Interviewer: The target is a response regulator transcription factor from Acinetobacter: MIGSSGLEALSKREIQILEKLSRGCTDAEISESIFLSINTVKWHLRKIYNKLQVRSRMEAMNEAKKQGLIE

The starting binder is an antibody Fv, numbered sequentially along each chain: VH: QVQLVQSGAEVKKPGASVKVSCKGSGYTFTKNNMHWVRQAPGQRLEWIGEINPRNATPKYNQKFKGRVTLTVDISASTAYMELSSLRSEDTAVYYCARLGWFNGAAFLDIWGQGTLVTVSS VL: DVVMTQSPLSLPVTPGEPASISCRSSQSVLGDNDVNYLNWYLQKPGQSPQLLIYGASNRASGVPDRFSGSGSGTDFTLKISRVEAEDVGVYYCMQDLKTPITFGQGTKVEIK

Here is the predicted structure of the unmutated complex.
């Protein structure tokens, strides 16, 4: 009965950021490793949170795991 | 226009159950989580829970866990809140409200008209 | 639970004059994405709540410029630059960072 694809899919960059979050990387560490400013990392987090309808990195990681987007 | 239309007022006796419906229109029902909030006379707004219509997964305010059940019927674009073992302090206006999102922010952007539930002996 | 405390609880105003409502949270409502999960609602007499401000400072669609929000973390303010008769009702702040979602007590604004 729950058959809607619903939400906008996460981009490759957004999955990359989620994987780094799941490994415990800080925003600064993510910024450095993928060559984005911290503000740009925050901008991606806002998009990720919107697409997953979550409010924190912990919730984002849990939701992404539920959906099979990360391990 | 985006609208949430709730079922009509209910009068119940203590110990009974009530089920309030909330029909969404003007948007894709599965795009937004649905929240339920109540307001007893003279009291602040109180969050009951939310439901993700995509997988029918609810989250509840622990205060109501065990007495509240949130469900959806996607084909009818309708959410339901059932509250059991009613007590006089459950007398309140019950609202459904749609969760909106923008730029990482979250907010209840569209509210139903409210359903008065009166619990009296 | 995050406790939301508003002041004043009652605010009689003269039309055309400014109004200011304070909201304080017992814990920070600033998310790890630098978004303040603090919203303001107006409940006019006999109506459902309606969204005025989201993310502490952003006006919702259709909300007049006389409404503004400010603050971050734990201290927030809603201002009405010139109160109009249609602005009467109860104003609530709400945090949406942590479950359970919680509301302030409300501030009743009325014309004196």
């Amino acid at each position: 009965m729950i058959g809607s694809s619903g939400l906008e899919a996460l981009s490759k960059r957004e999955i990359q950021i989620l994987e780094k979050l799941s490994r415990g990387c800080t925003d600064a560490e993510i910024s450095e490793s993928i060559f984005l400013s911290i503000n740009t990392v925050k901008w991606h987090l806002r998009k990720i949170y919107n697409k997953l309808q979550v409010r924190s990195r912990m919730e984002a990681m849990n939701e992404a795991k539920k959906q099979g987007l990360i391990e | 226009q985006v609208q949430l239309v709730q079922s009509g007022a209910e009068v119940k006796k203590p110990g009974a159950s009530v089920k309030v419906s909330c029909k969404g229109s003007g948007y894709t029902f599965t795009k937004n989580n649905m929240h339920w909030v109540r307001q007893a006379p003279g009291q602040r707004l109180e969050w009951i829970g939310e439901i993700n219509p995509r997988n029918a997964t609810p989250k509840y305010n622990q205060k109501f866990k065990g007495r509240v059940t949130l469900t959806v019927d996607i084909s009818a674009s309708t959410a339901y809140m059932e509250l059991s073992s009613l007590r006089s302090e459950d007398t309140a206006v019950y609202y459904c409200a749609r969760l909106g999102w923008f730029n990482g922010a979250a907010f209840l952007d569209i509210w139903g008209q409210g359903t008065l539930v009166t619990v009296s002996s | 639970d995050v406790v939301m405390t508003q002041s004043p609880l009652s605010l009689p105003v003269t039309p055309g004059e400014p109004a200011s409502i304070s909201c304080r949270s017992s814990q920070s409502v600033l998310g790890d994405n630098d978004v303040n999960y603090l919203n303001w609602y107006l409940q006019k007499p006999g109506q459902s709540p309606q969204l005025l401000i989201y993310g502490a400072s952003n006006r919702a669609s259709g909300v007049p410029d006389r409404f503004s929000g400010s603050g971050s973390g734990t201290d927030f303010t809603l201002k009405i630059s010139r109160v109009e008769a249609e602005d009467v009702g109860v104003y609530y702040c709400m945090q949406d960072l942590k479950t359970p979602i919680t509301f302030g007590q409300g501030t009743k604004v009325e014309i004196k």

Where do they meet?

Designer: Mainly along target Lys42 to Arg57, a stretch of helix and loop rich in positive charge. Light-chain CDR-L1 covers target Lys42, Arg46 and Tyr49, CDR-L3 pairs with target Arg55, and the heavy-chain loops gather around target Gln53. Every structure and outcome here is a computed prediction, not a laboratory measurement.

Interviewer: Would heavy-chain Ala56Thr be a stronger or a weaker candidate for binding?

Designer: Neither; it is predicted to be equivalent. This CDR-H2 position has no steady target contact with either side chain, and the parent sequence keeps alanine.

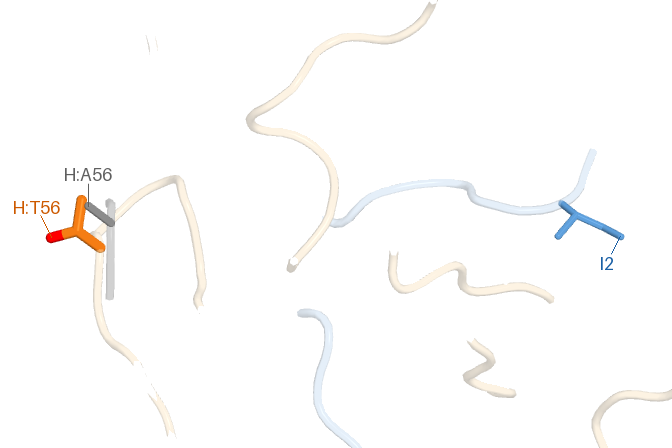
Heavy-chain Ala56Thr with target Ile2, showing the old side chain in gray, the new in orange and the target in blue. Each close-up shows one of several predicted models, with close polar atoms joined by dashes; some don't hold up in repeat predictions, and the text doesn't count them.

Interviewer: After light-chain Asn33Ile, does the antibody bind more or less avidly?

Designer: More avidly, the prediction suggests. This CDR-L1 residue still rests against target Arg46 and Tyr49, keeps its backbone hydrogen bond to Arg46, and now reaches target Leu45. A branched, nonpolar side chain probably suits that leucine better. This becomes the parent sequence.

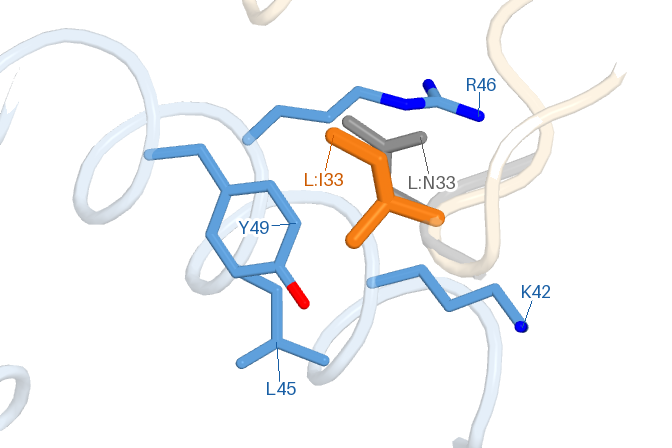
Light-chain Asn33Ile with target Lys42, Leu45, Arg46 and Tyr49.

Interviewer: Is binding lower or higher after heavy-chain Asn103Gly/light-chain Ile33Asn?

Designer: Much lower, as modelled. The reversion gives up target Leu45, while CDR-H3 position 103 only grazes the target either way. Heavy-chain Arg54 also loses its hydrogen bond to target Gln53. Undoing the earlier gain probably contributes, but glycine's share is unclear.

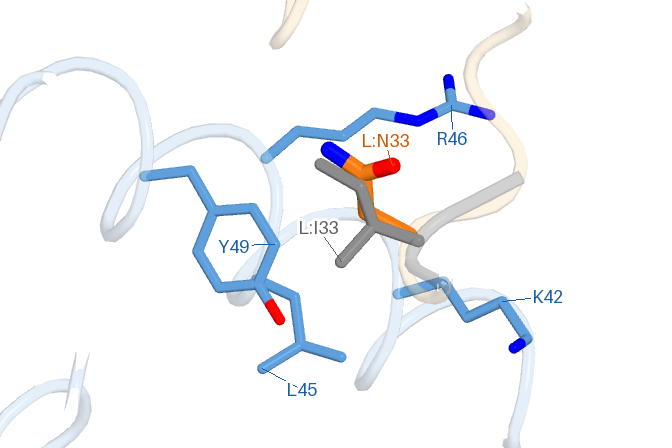
Light-chain Ile33Asn with target Lys42, Leu45, Arg46 and Tyr49.

Interviewer: Would you label heavy-chain Arg54Pro a gain, a loss or neutral?

Designer: A predicted loss. The CDR-H2 arginine lies against target Leu7 and hydrogen-bonds to Gln53, whereas proline merely brushes target Gly6. A new backbone bond from heavy-chain Asn33 to target Gln53 apparently fails to compensate.

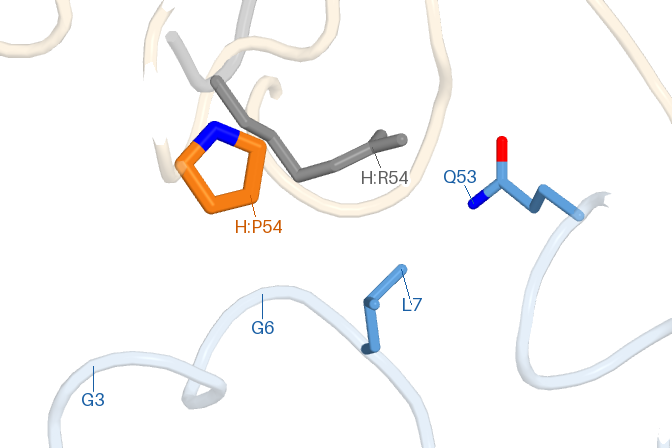
Heavy-chain Arg54Pro with target Gly3, Gly6, Leu7 and Gln53.

Interviewer: Does light-chain Asp32Glu make a stronger or a weaker candidate?

Designer: Weaker, by prediction. Glutamate keeps the hydrogen bond to the target's Arg57 backbone but loses those to target Lys42 and Tyr49, along with the Tyr49 packing. The charge is unchanged, so the extra length probably spoils the fit in CDR-L1.

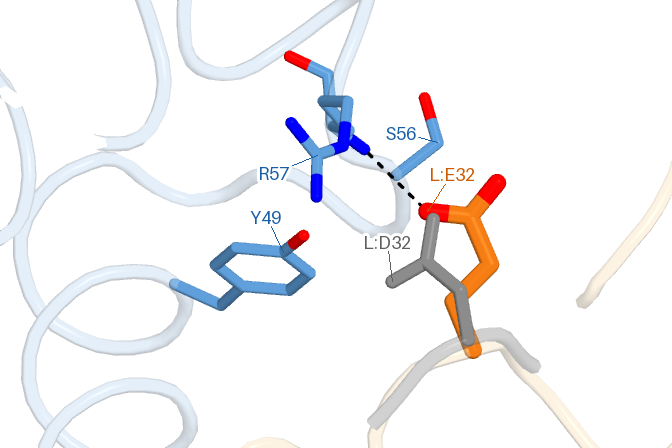
Light-chain Asp32Glu with target Tyr49, Ser56 and Arg57.

Interviewer: With heavy-chain Gly104Tyr/light-chain Leu97Gln, is binding more or less avid?

Designer: Far less avid, as computed. The CDR-H3 tyrosine settles against target Arg46, while CDR-L3 position 97 still only skims target Arg55. Heavy-chain Glu50 gains a salt bridge to that Arg55, but heavy-chain Arg54 loses its bond to target Gln53. Neither substitution can be blamed separately here.

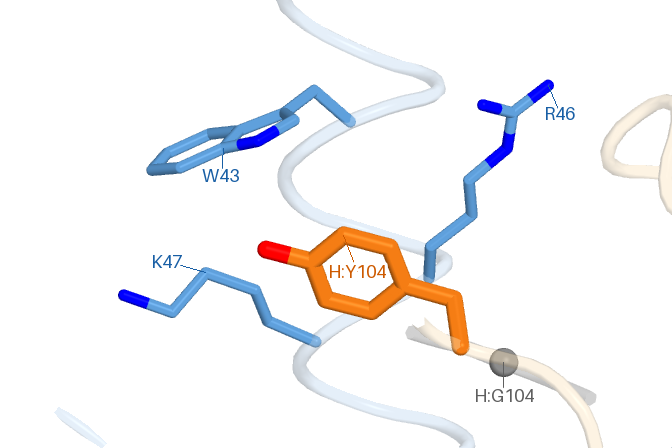
Heavy-chain Gly104Tyr with target Trp43, Arg46 and Lys47.

Interviewer: Is binding lower or higher after heavy-chain Thr30Ile?

Designer: Neither; predicted binding is essentially the same. This CDR-H1 position sits at the rim, trading a glancing contact with target Ser5 for one with Gly6. Threonine stays.

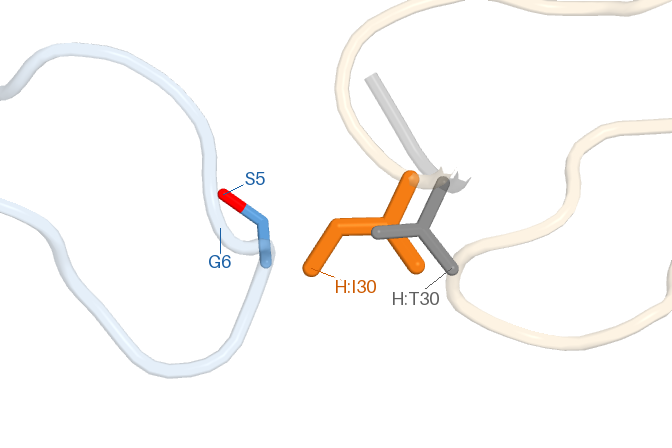
Heavy-chain Thr30Ile with target Ser5 and Gly6.

Interviewer: Gain, loss or neutral for heavy-chain Gly104Ile?

Designer: A large predicted loss. Isoleucine gains contacts with target Trp43, Arg46 and Asn50, but the antibody shifts. Heavy-chain Lys31 and Arg54 lose their bonds to target Gln53, and heavy-chain Lys59 approaches the similarly charged target Arg55. Making room for a side chain seems to cost more than it brings.

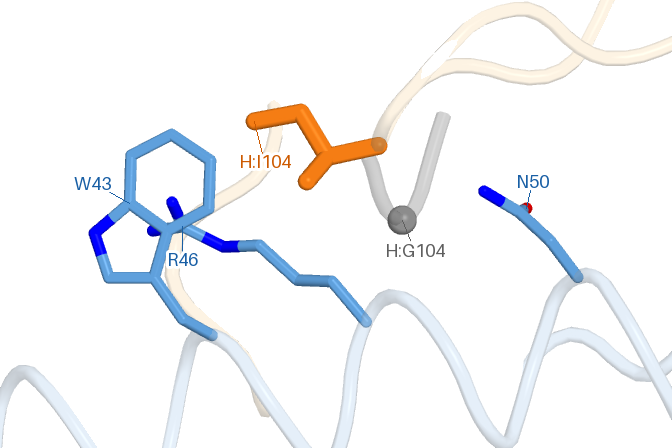
Heavy-chain Gly104Ile with target Trp43, Arg46 and Asn50, the old binder overlaid on the new pose.

Interviewer: Would heavy-chain Trp101Leu be a stronger or a weaker candidate?

Designer: Stronger, the model suggests. The smaller CDR-H3 residue stays against target Asn50 and Gln53 but releases Val54 and Arg55. Heavy-chain Asn33 and Asn103 gain backbone bonds to target Gln53 and Asn50 respectively, although heavy-chain Arg54 loses its Gln53 bond. Less bulk may let the loops seat better. This is the new parent sequence.

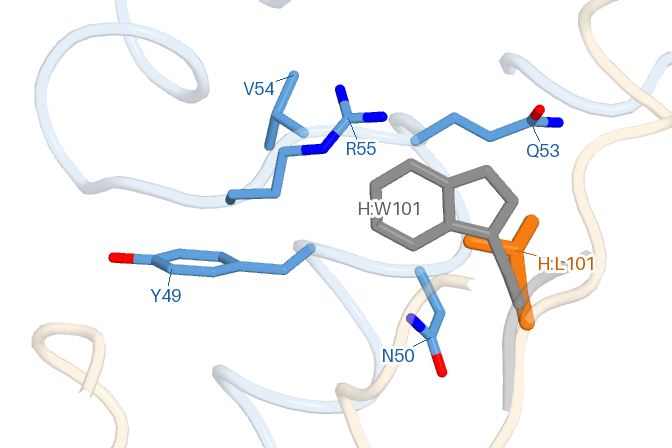
Heavy-chain Trp101Leu with target Tyr49, Asn50, Gln53, Val54 and Arg55.

Interviewer: After heavy-chain Leu101His, does it bind more or less avidly?

Designer: Less avidly, as modelled. Histidine adds hydrogen bonds to target Gln53 and the Val54 backbone. However, heavy-chain Phe102 and Asn103 lose their backbone bonds to target Asn50, as does heavy-chain Lys31 to target Gln53. That network appears to be worth more.

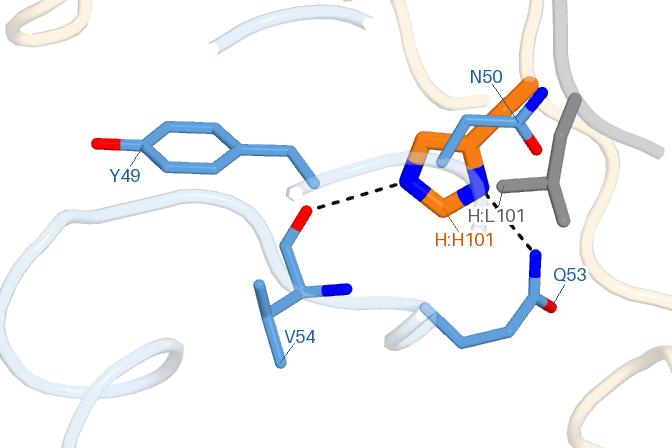
Heavy-chain Leu101His with target Tyr49, Asn50, Gln53 and Val54.

Interviewer: Is binding lower or higher with heavy-chain Lys31Asn/light-chain Ile33Thr?

Designer: Higher, by prediction, and both enter the parent sequence. The CDR-H1 asparagine keeps the backbone bond to target Gln53, and threonine preserves isoleucine's contacts, including target Leu45. The contacts don't explain the gain. Shedding a positive charge near a basic surface might help, but neither substitution appears alone.

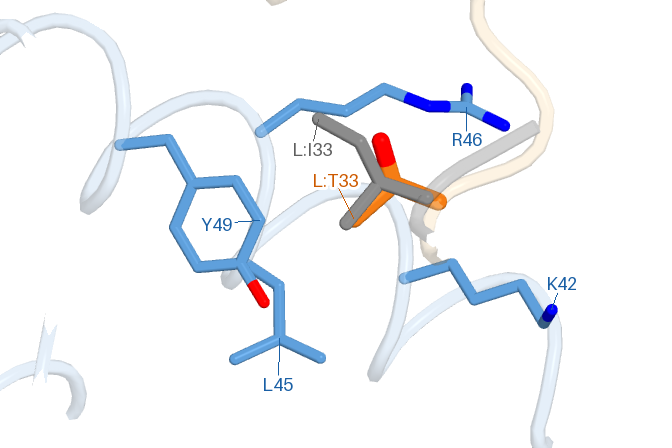
Light-chain Ile33Thr with target Lys42, Leu45, Arg46 and Tyr49.

Interviewer: Is heavy-chain Lys59Val/light-chain Leu97Ile a gain, a loss or neutral?

Designer: A computed loss. The CDR-H2 lysine's faint contact with target Glu59 disappears, while light-chain position 97 remains at the fringe of target Arg55. A weak charge attraction may be lost, but such marginal contacts leave the cause open.

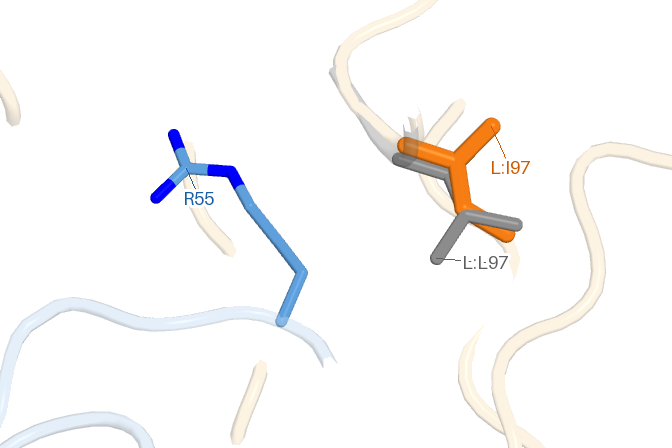
Light-chain Leu97Ile with target Arg55.

Interviewer: Is the candidate with light-chain Asp96Asn stronger or weaker?

Designer: It is expected to be weaker. The backbone bond from CDR-L3 to target Arg55 survives, but the salt bridge goes, and heavy-chain Lys59 now lies near that arginine. Since asparagine is about aspartate's size, the missing charge is the likely reason.

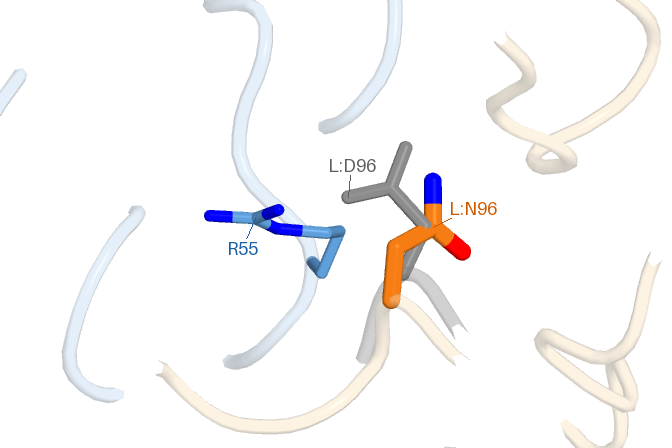
Light-chain Asp96Asn with target Arg55.

Interviewer: Does light-chain Asp32Arg make binding more or less avid?

Designer: Far less avid, in the prediction. The antibody can no longer be placed reliably, so there are no new contacts to interpret. A long, positive side chain plausibly fits poorly where aspartate bonds to target Lys42, Tyr49 and Arg57.

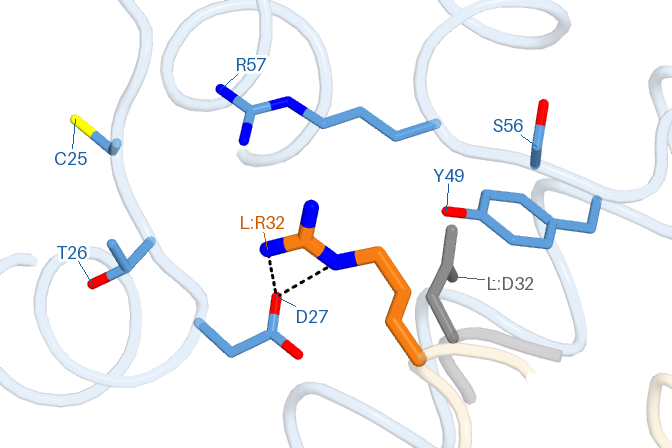
Light-chain Asp32Arg with target Cys25, Thr26, Asp27, Tyr49, Ser56 and Arg57.

Interviewer: Is binding lower or higher after heavy-chain Gly104Trp?

Designer: Much lower, as computed. Tryptophan spreads over target Trp43, Arg46 and Lys47, but heavy-chain positions 102 to 104 all lose their backbone bonds to target Asn50, and heavy-chain Asn31 loses its bond to target Gln53. Bulk again seems to unseat the loops.

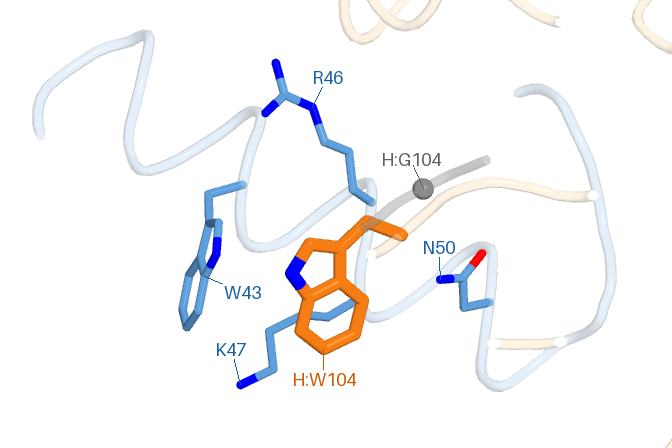
Heavy-chain Gly104Trp with target Trp43, Arg46, Lys47 and Asn50.

Interviewer: How would you label heavy-chain Gly104Trp/light-chain Asp34Trp: gain, loss or neutral?

Designer: A large predicted loss. Several backbone bonds to target Asn50 vanish, and CDR-L1 exchanges its salt bridge to target Lys42 for simple packing. The heavy-chain substitution is already very costly alone, so the light-chain one's effect is uncertain.

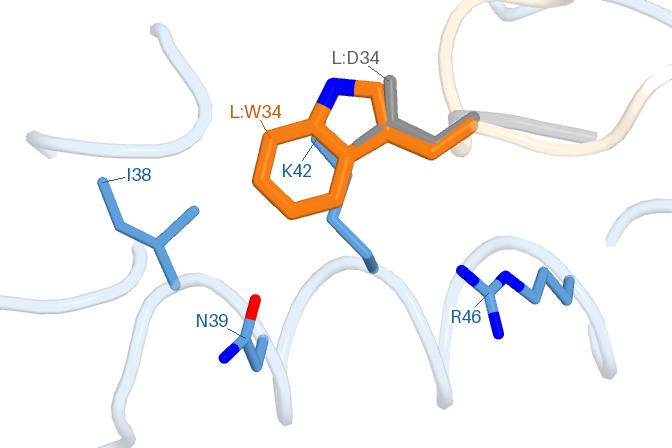
Light-chain Asp34Trp with target Ile38, Asn39, Lys42 and Arg46.

Interviewer: Which design comes out best overall?

Designer: The one carrying heavy-chain Lys31Asn/Trp101Leu and light-chain Asn33Thr. It is predicted to bind far better than the start, with a confidently modelled interface: VH: QVQLVQSGAEVKKPGASVKVSCKGSGYTFTNNNMHWVRQAPGQRLEWIGEINPRNATPKYNQKFKGRVTLTVDISASTAYMELSSLRSEDTAVYYCARLGLFNGAAFLDIWGQGTLVTVSS VL: DVVMTQSPLSLPVTPGEPASISCRSSQSVLGDTDVNYLNWYLQKPGQSPQLLIYGASNRASGVPDRFSGSGSGTDFTLKISRVEAEDVGVYYCMQDLKTPITFGQGTKVEIK

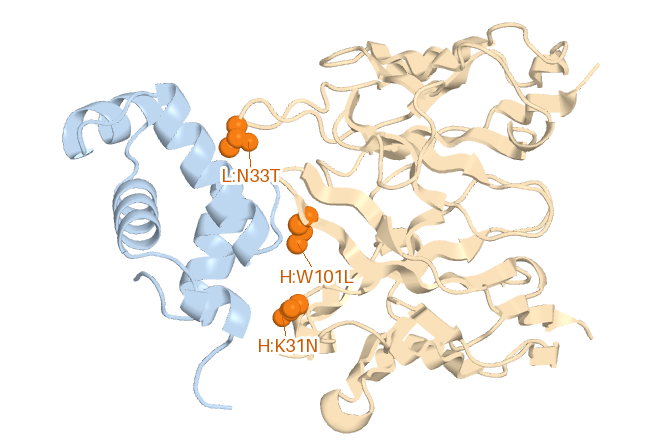
The final complex, with the target pale blue, the binder pale orange and side chains that differ from the start as orange spheres.

Interviewer: What does this target want from a binder?

Designer: The predictions favor short acidic light-chain residues: Asp32 bonding to target Tyr49 and the Arg57 backbone, and Asp96 pairing with target Arg55. Light-chain Asp34 pairs with target Lys42, though its separate value is unknown. At light-chain 33, they favor a branched side chain that reaches target Leu45, either isoleucine or, alongside heavy-chain Asn31, threonine.

On the heavy chain, they favor leucine at 101 over tryptophan or histidine, and glycine at 104. Together these seem to let the backbone of residues 102 to 105 bond to target Asn50, while heavy-chain Asn31 and Asn33 hold target Gln53.

They argue against lengthening light-chain Asp32, neutralizing light-chain Asp96, placing proline at heavy-chain 54 or adding bulk at heavy-chain 104. Here, extra side-chain contacts appear to be a poor trade for the backbone bonds to target Asn50 and Gln53.